The target is a bacterial HIT domain-containing protein: MTRGHTLVIPKRHVASYFDLHEPEVNAIHKMLSMTKKNLEEQDKTVTGFNVGVNVGKDAGQSIFHVHVHLIPRRKGDMENPQGGVRGVIPSKRTY

The starting binder is a nanobody (VHH): EVQLLESGGGEVQPGGSLRLSCAASGFTIGDYDMSWYRQAPGKQREWVSVIKRDGSTDYAESVKGRFTISRDNAKNTLYLQMSSLRAEDTAVYYCVRIDHRTGPFADLLVEYWGQGTLVTVKP

This is the structural model for those sequences.
Amino acid sequence: MTRGHTLVIPKRHVASYFDLHEPEVNAIHKMLSMTKKNLEEQDKTVTGFNVGVNVGKDAGQSIFHVHVHLIPRRKGDMENPQGGVRGVIPSKRTY
Amino acid sequence: EVQLLESGGGEVQPGGSLRLSCAASGFTIGDYDMSWYRQAPGKQREWVSVIKRDGSTDYAESVKGRFTISRDNAKNTLYLQMSSLRAEDTAVYYCVRIDHRTGPFADLLVEYWGQGTLVTVKP
């Protein structure tokens, strides 16, 4: 986990991101946006973010309740960051 | 800035004990529900224990009777006392602050995670 790693979670029990109600999606987006801004203001080493969800067991969802990840990124925190979220299957990270 | 820094991990023999610490800064730990999670290599994260603002505690069944969560508000530090450790307890342990939101965000829970500390129980 990187410093500032944050999860935004609807209180309603819902397993899939795709089953979120529109007001929940809007609230999650607003909360992610506020958290991103606060992290950037409080820590000038934060220069990027990954945003993601695991949907389904085969994508690594262990708790069947929506968890939206906000992952702060910093220069040099990964040797080769190219590909970003494609690296969830390491052999397919690059073209 | 909210920070959570875990420490106290290490190698231990089966049946042994460790105490994990989580030093908090940027907030007062007594104002929040605080939790421990763990992730074994190649496995998914699992909840371990929670201490709520009112001091009440709860535990995952797999650790009940062996682990004790506590806090020291004067030191702004969360603890996990682990005893009777087993190989299955080998994991990275994470300190988590649980934020209950109000107003326009009252339907959300926000969790802030520490970087983790490794506990290895040697077979």

The site comprises a target strand (Thr6 to Pro10), its flanking loops, and a helix face bearing Ala27, Ile28, Lys30, Met31 and Met34. The binder's CDR3 loop pairs with the strand through backbone hydrogen bonds and lays side chains against the helix, while its framework meets the target's N-terminus. Numbering is sequential along each chain and follows no antibody scheme.

All structures here are modelled, and all binding effects are computed from them rather than measured. Every mutation is made in the binder, and each mutant is compared with the parent, the best design so far.

Problem. Binder Arg101, in CDR3, rests against target Met31. Does p.Arg101Pro raise predicted binding?

Solution. It does, and this mutant becomes the parent. Proline keeps the Met31 contact, while target Arg3 loses its salt bridge to binder Glu1 and meets binder Gln115. Proline may stiffen the loop, and its nonpolar ring plausibly suits methionine better than a charged side chain does.

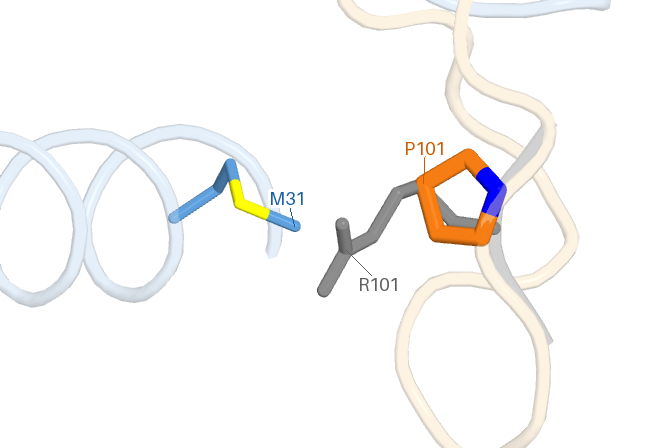
Close-up of p.Arg101Pro, with the old side chain in gray, the new one in orange and target Met31 in blue. Each close-up shows one of several predicted models, with close polar atoms joined by dashes; the text follows the consensus of the predictions, so the two can differ.

Problem. Binder Leu108 nestles against Ala27, Ile28 and Met31 of the target helix. Can I order p.Leu108Met without worrying about losing binding?

Solution. No, binding is predicted to drop. Methionine keeps target Ala27 and Ile28 and reaches Pro10 and Glu24, but leaves Met31. A longer, more flexible chain probably fits this patch less snugly.

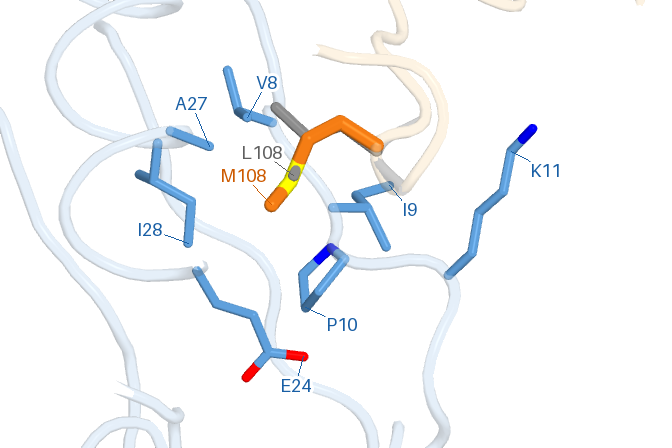
p.Leu108Met with target residues including Pro10, Glu24, Ala27 and Ile28.

Problem. Binder Asp107 forms a backbone-to-backbone hydrogen bond with target Lys11. What does p.Asp107Gly do to affinity?

Solution. It leaves computed affinity about the same, so the parent stays. Glycine makes the same bond, which suggests that the acidic side chain is dispensable.

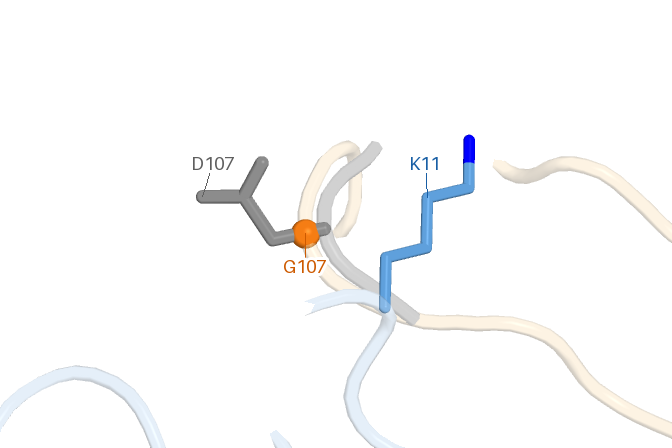
p.Asp107Gly beside target Lys11.

Problem. Binder Phe105 lies across target Lys30, Met31 and Met34. Does p.Phe105Asp raise binding?

Solution. It doesn't; it lowers predicted binding. Aspartate touches only Met31, and the likely cost is the loss of a broad ring covering the helix. Binder Glu1 regains its salt bridge to target Arg3 and binder Leu108 meets target Val8, without making up the difference.

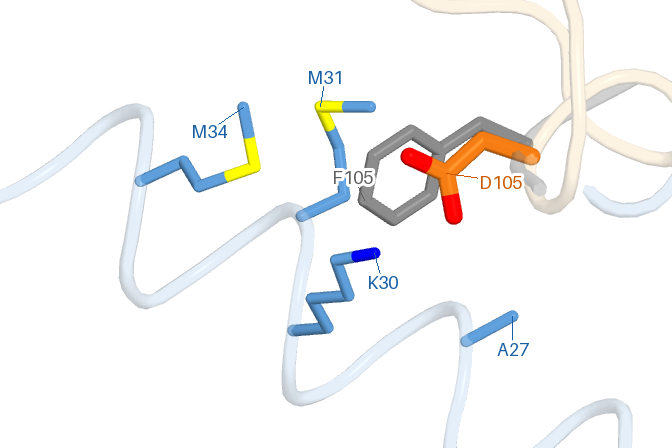
p.Phe105Asp with target Ala27, Lys30, Met31 and Met34.

Problem. Binder Leu109 pairs its backbone with target Ile9 and leans on target Lys11. Can I order p.Leu109Ile without risking binding?

Solution. Yes, binding is expected to improve, and this mutant is the new parent. The contacts are unchanged, so they do not explain the gain. Isoleucine branches at its beta carbon and tends to favor extended backbones, which may steady the strand pairing.

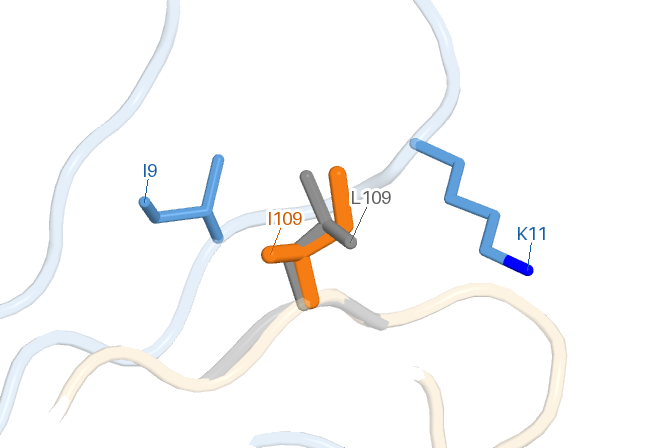
p.Leu109Ile beside target Ile9 and Lys11.

Problem. Binder Glu111 hydrogen-bonds backbone to backbone with target Leu7 and lies against Leu7 and Ile9. What does p.Glu111Gln do to affinity?

Solution. It leaves predicted affinity essentially unchanged, and the parent is kept. Glutamine, similar in shape and still polar, preserves these contacts. The negative charge seems unnecessary.

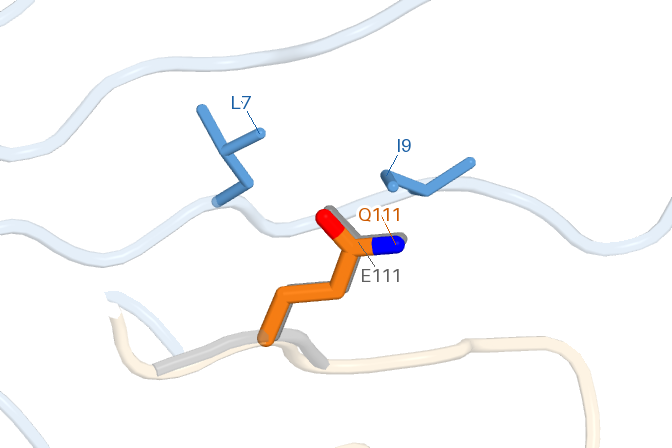
p.Glu111Gln beside target Leu7 and Ile9.

Problem. In the current parent, binder Leu108 touches target Val8, Ala27, Ile28 and Met31. Does p.Leu108Gln raise binding?

Solution. It doesn't; modelled binding falls sharply. Glutamine stays against Ala27 and Ile28 and hydrogen-bonds to the Ala27 backbone, but loses Val8 and Met31. The new bond probably cannot repay the cost of placing a polar amide among nonpolar neighbors.

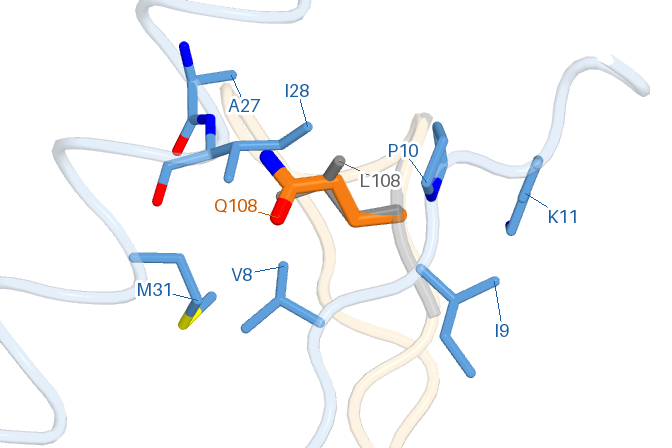
p.Leu108Gln with target residues including Val8, Ala27, Ile28 and Met31.

Problem. Binder Tyr112, at the end of CDR3, rests on target Thr6. Can I order p.Tyr112Val without worrying about losing binding?

Solution. Yes, predicted binding holds steady, though the mutation is not carried forward. Valine only grazes target His5 and Thr6, so the aromatic ring appears to contribute little.

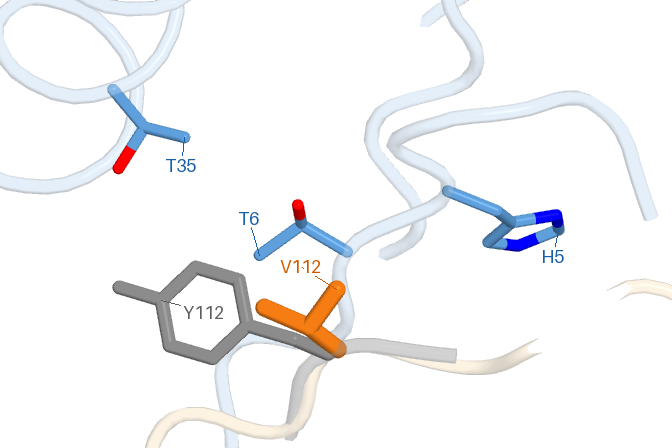
p.Tyr112Val with target His5, Thr6 and Thr35.

Problem. Binder Glu111 sits alongside Leu7 and Ile9 of the target strand. What does p.Glu111Met do to affinity?

Solution. It lowers computed affinity. Methionine touches the same residues and keeps the backbone bond to Leu7, so the contacts offer no explanation. The position may be partly exposed to water and prefer a polar tip despite its hydrophobic neighbors.

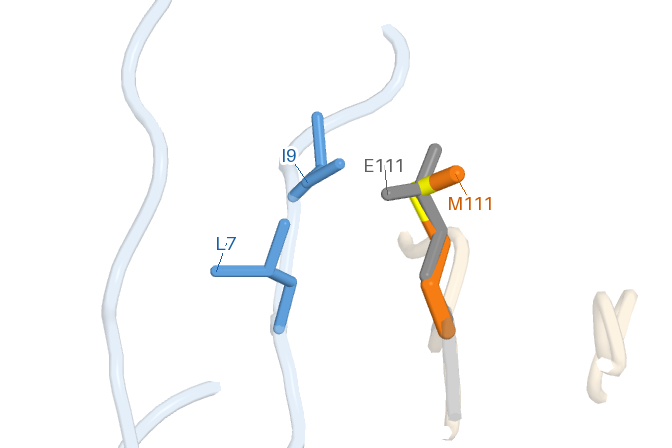
p.Glu111Met beside target Leu7 and Ile9.

Problem. Binder Leu108 sits among target Val8, Ala27, Ile28 and Met31. Does p.Leu108Asp raise binding?

Solution. It doesn't; predicted binding is far weaker. The mutant cannot be placed reliably on the target, so its contacts are unknown. Burying a short, charged side chain in this nonpolar patch would presumably be very costly.

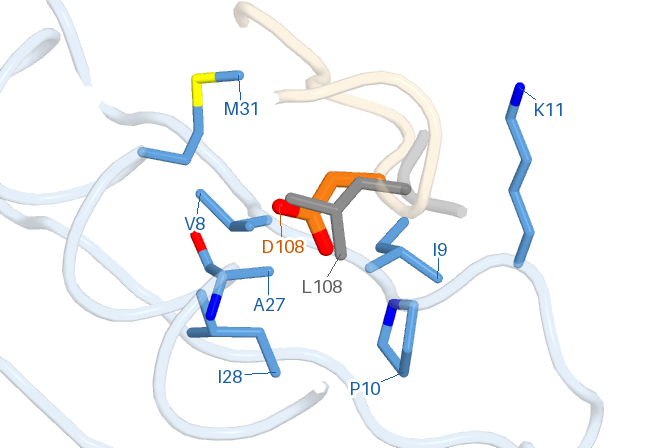
p.Leu108Asp with target residues including Val8, Ala27, Ile28 and Met31.

Problem. Binder Asp107 meets target Lys11 through its backbone. Can I order p.Asp107Gln without risking binding?

Solution. No, binding is expected to drop steeply, and no trustworthy bound arrangement emerges. Since glycine is tolerated, lost charge is an unlikely cause. Aspartate and glycine both suit tight turns, and glutamine may support the loop's shape less well.

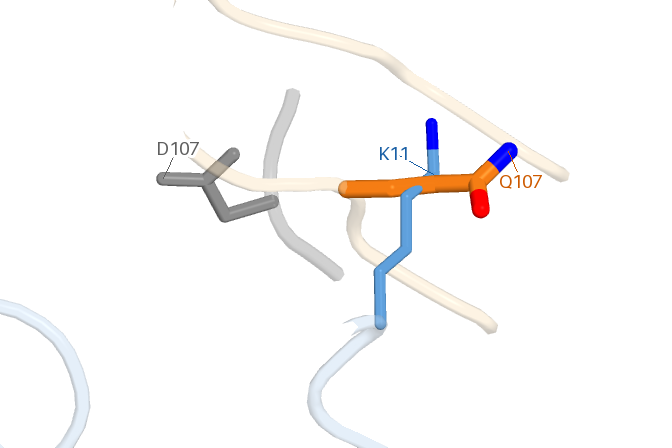
p.Asp107Gln laid onto the parent's pose, with target Lys11.

Problem. Binder Glu111 contacts target Leu7 and Ile9. What does p.Glu111Tyr do to affinity?

Solution. It lowers predicted affinity. Tyrosine keeps the local contacts and backbone bond, but binder Pro101 and Leu108 lose target Met31, and binder Trp113 loses target Leu7. Binder Val110 gains target Val8. The bulky ring may shift the surrounding interface, and like methionine it is more hydrophobic than this position seems to prefer.

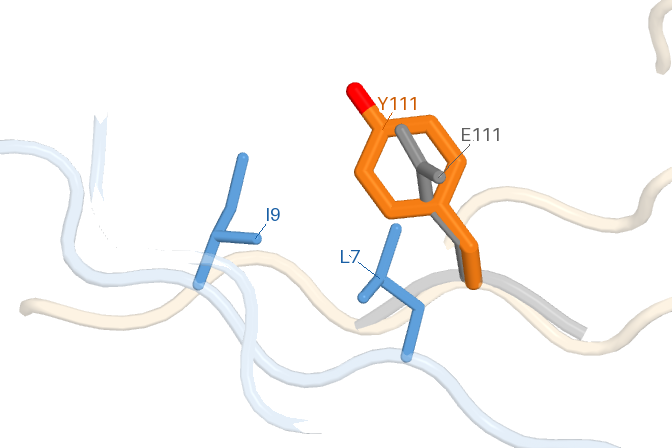
p.Glu111Tyr beside target Leu7 and Ile9.

Problem. Binder Asp107 shares a backbone hydrogen bond with Lys11, just past the target strand. Does p.Asp107Tyr raise binding?

Solution. It doesn't; computed binding is much weaker, and the complex is too uncertain to read contacts from. Together with the glutamine result, this suggests that the loop accommodates larger side chains poorly here.

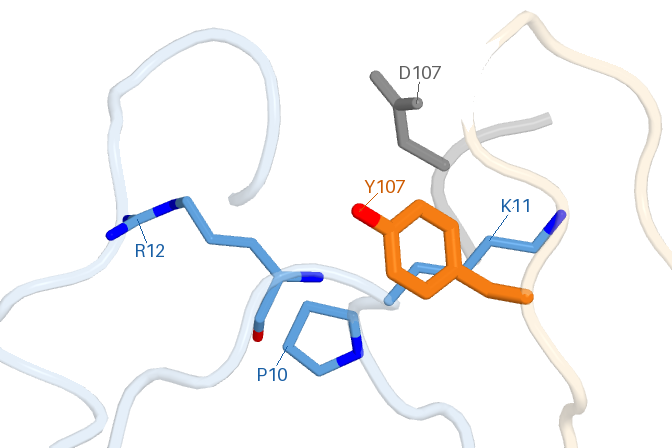
p.Asp107Tyr laid onto the parent's pose, with target Pro10, Lys11 and Arg12.

Problem. Binder Leu108 spans from Val8 on the target strand to Ala27, Ile28 and Met31 on the helix. Can I order p.Leu108Val without worrying about losing binding?

Solution. No, a large loss is predicted. Valine keeps only Val8. It is apparently too short to reach the helix, so being hydrophobic is not enough.

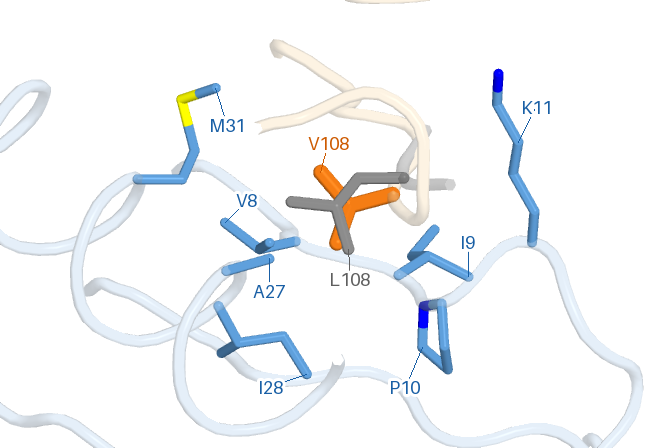
p.Leu108Val with target residues including Val8, Ala27, Ile28 and Met31.

Problem. The backbone of binder Ala106 hydrogen-bonds to target Lys11. What does p.Ala106Tyr do to affinity?

Solution. It lowers modelled affinity. The bond survives and the ring finds no target partner, leaving the cause unclear from contacts alone. The added bulk may disturb the loop while offering nothing in return.

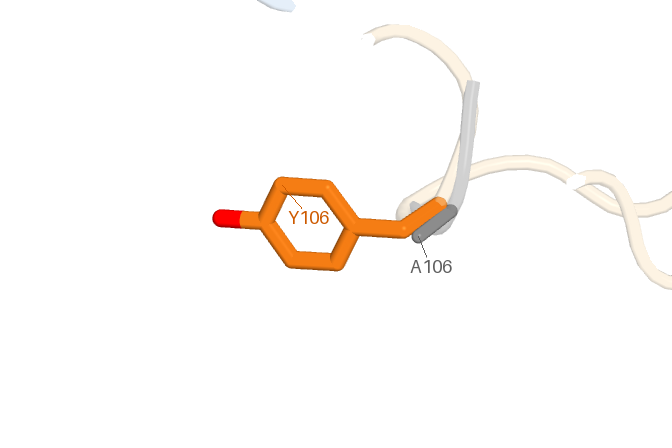
p.Ala106Tyr, with no target residue close enough to be drawn.

Problem. Binder Tyr112 lies against Thr6, where the target strand begins. Does p.Tyr112Leu raise predicted binding?

Solution. It does, and this mutant becomes the parent. Leucine settles against target Gly4 instead of Thr6. It may fit beside this loop more closely than the large tyrosine ring, while having reach that valine lacks.

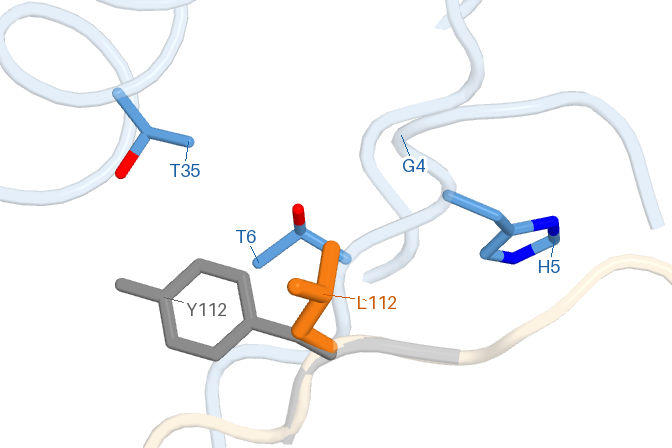
p.Tyr112Leu with target Gly4, His5, Thr6 and Thr35.

Problem. Binder Phe105 now covers target Ala27, Lys30, Met31 and Met34. Can I order p.Phe105Tyr without risking binding?

Solution. Yes, binding is expected to hold steady, and the parent stays. Tyrosine covers the same residues, although binder Arg45 loses touch with target Met1. The ring seems to do the work, with the hydroxyl making little difference.

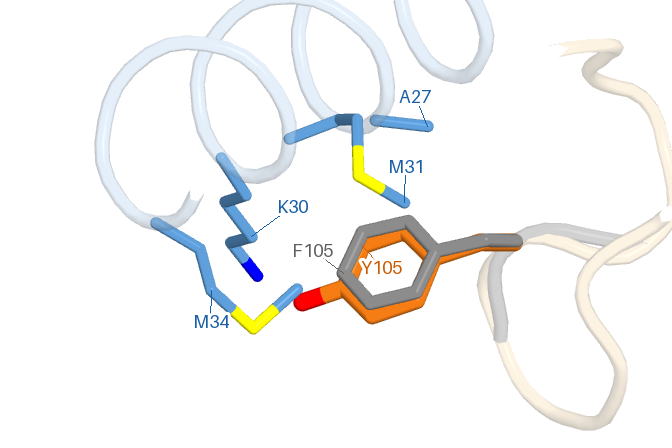
p.Phe105Tyr with target Ala27, Lys30, Met31 and Met34.

Problem. Binder Phe105 faces Ala27, Lys30, Met31 and Met34 along the target helix. What does p.Phe105Glu do to affinity?

Solution. It lowers predicted affinity. Glutamate retains Ala27 and Met31 but loses Met34 and even the oppositely charged Lys30. As with aspartate, an acid appears to be a poor substitute for a ring on this largely nonpolar surface.

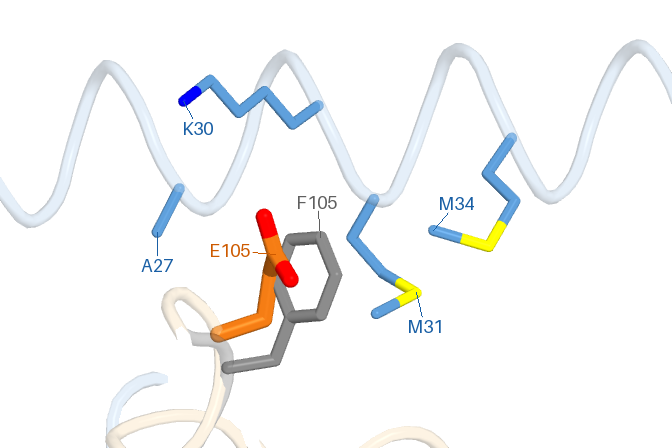
p.Phe105Glu with target Ala27, Lys30, Met31 and Met34.

Problem. Binder Ala106 engages target Lys11 through a backbone hydrogen bond. Does p.Ala106Trp raise binding?

Solution. It doesn't; computed binding falls. Tryptophan gives up that bond and lies against target Pro23, Glu24 and Ala27. Binder Phe105 trades target Lys30, Met31 and Met34 for Pro23, while binder Asp107 and Leu108 gain packing with target Lys11 and Pro10, respectively. The large ring seems to pull the loop out of its seat on the helix.

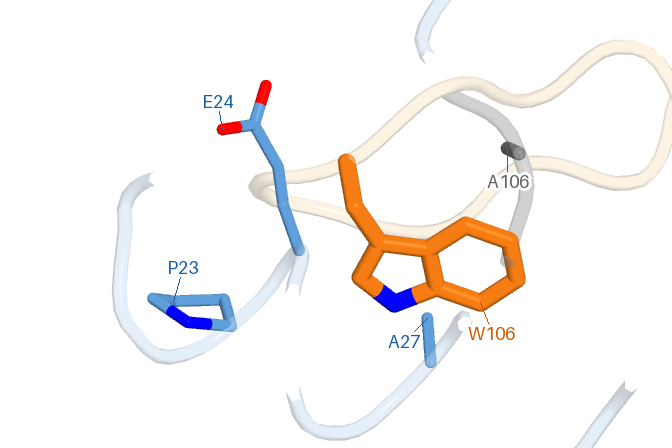
p.Ala106Trp, with the parent laid onto the mutant's pose, beside target Pro23, Glu24 and Ala27.

The best design overall carries p.Arg101Pro + p.Leu109Ile + p.Tyr112Leu. It is predicted to bind far better than the starting nanobody, and its interface is modelled with confidence.

Its sequence is: EVQLLESGGGEVQPGGSLRLSCAASGFTIGDYDMSWYRQAPGKQREWVSVIKRDGSTDYAESVKGRFTISRDNAKNTLYLQMSSLRAEDTAVYYCVRIDHPTGPFADLIVELWGQGTLVTVKP

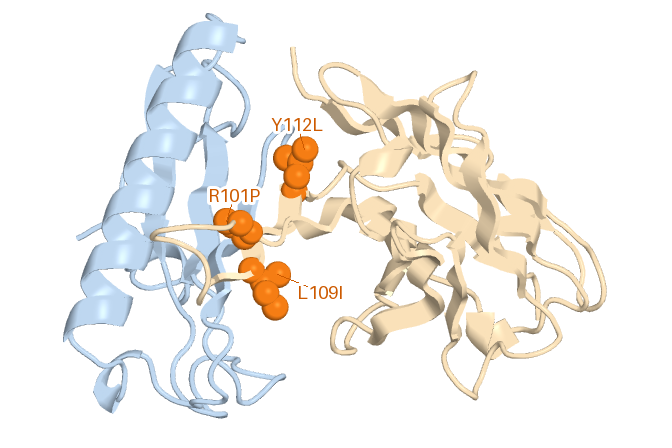
The whole final complex, with the target in pale blue, the binder in pale orange and the side chains that differ from the start as orange spheres.

Against this target, the predictions favor a CDR3 that pairs with the strand and covers the neighboring helix with nonpolar side chains. The backbones of binder residues 107, 109, 111 and 113 bond to target Lys11, Ile9, Leu7 and His5, respectively. Side chains still matter along this stretch: aspartate or glycine suits position 107, beta-branched isoleucine suits 109, and polar glutamate or glutamine suits 111. Leucine does best at 112, beside target Gly4.

On the helix side, the predictions favor proline at binder position 101, an aromatic ring at 105, small alanine at 106 and especially leucine at 108, where every replacement tried does worse. Binder Val110 and framework residues such as Trp113 also touch the target, but their preferences are untested.

To preserve predicted binding, avoid acids at binder position 105, bulky rings at 106, larger residues such as glutamine or tyrosine at 107, and methionine or tyrosine at 111. At 108, methionine costs predicted affinity, and a short, polar or charged side chain costs far more.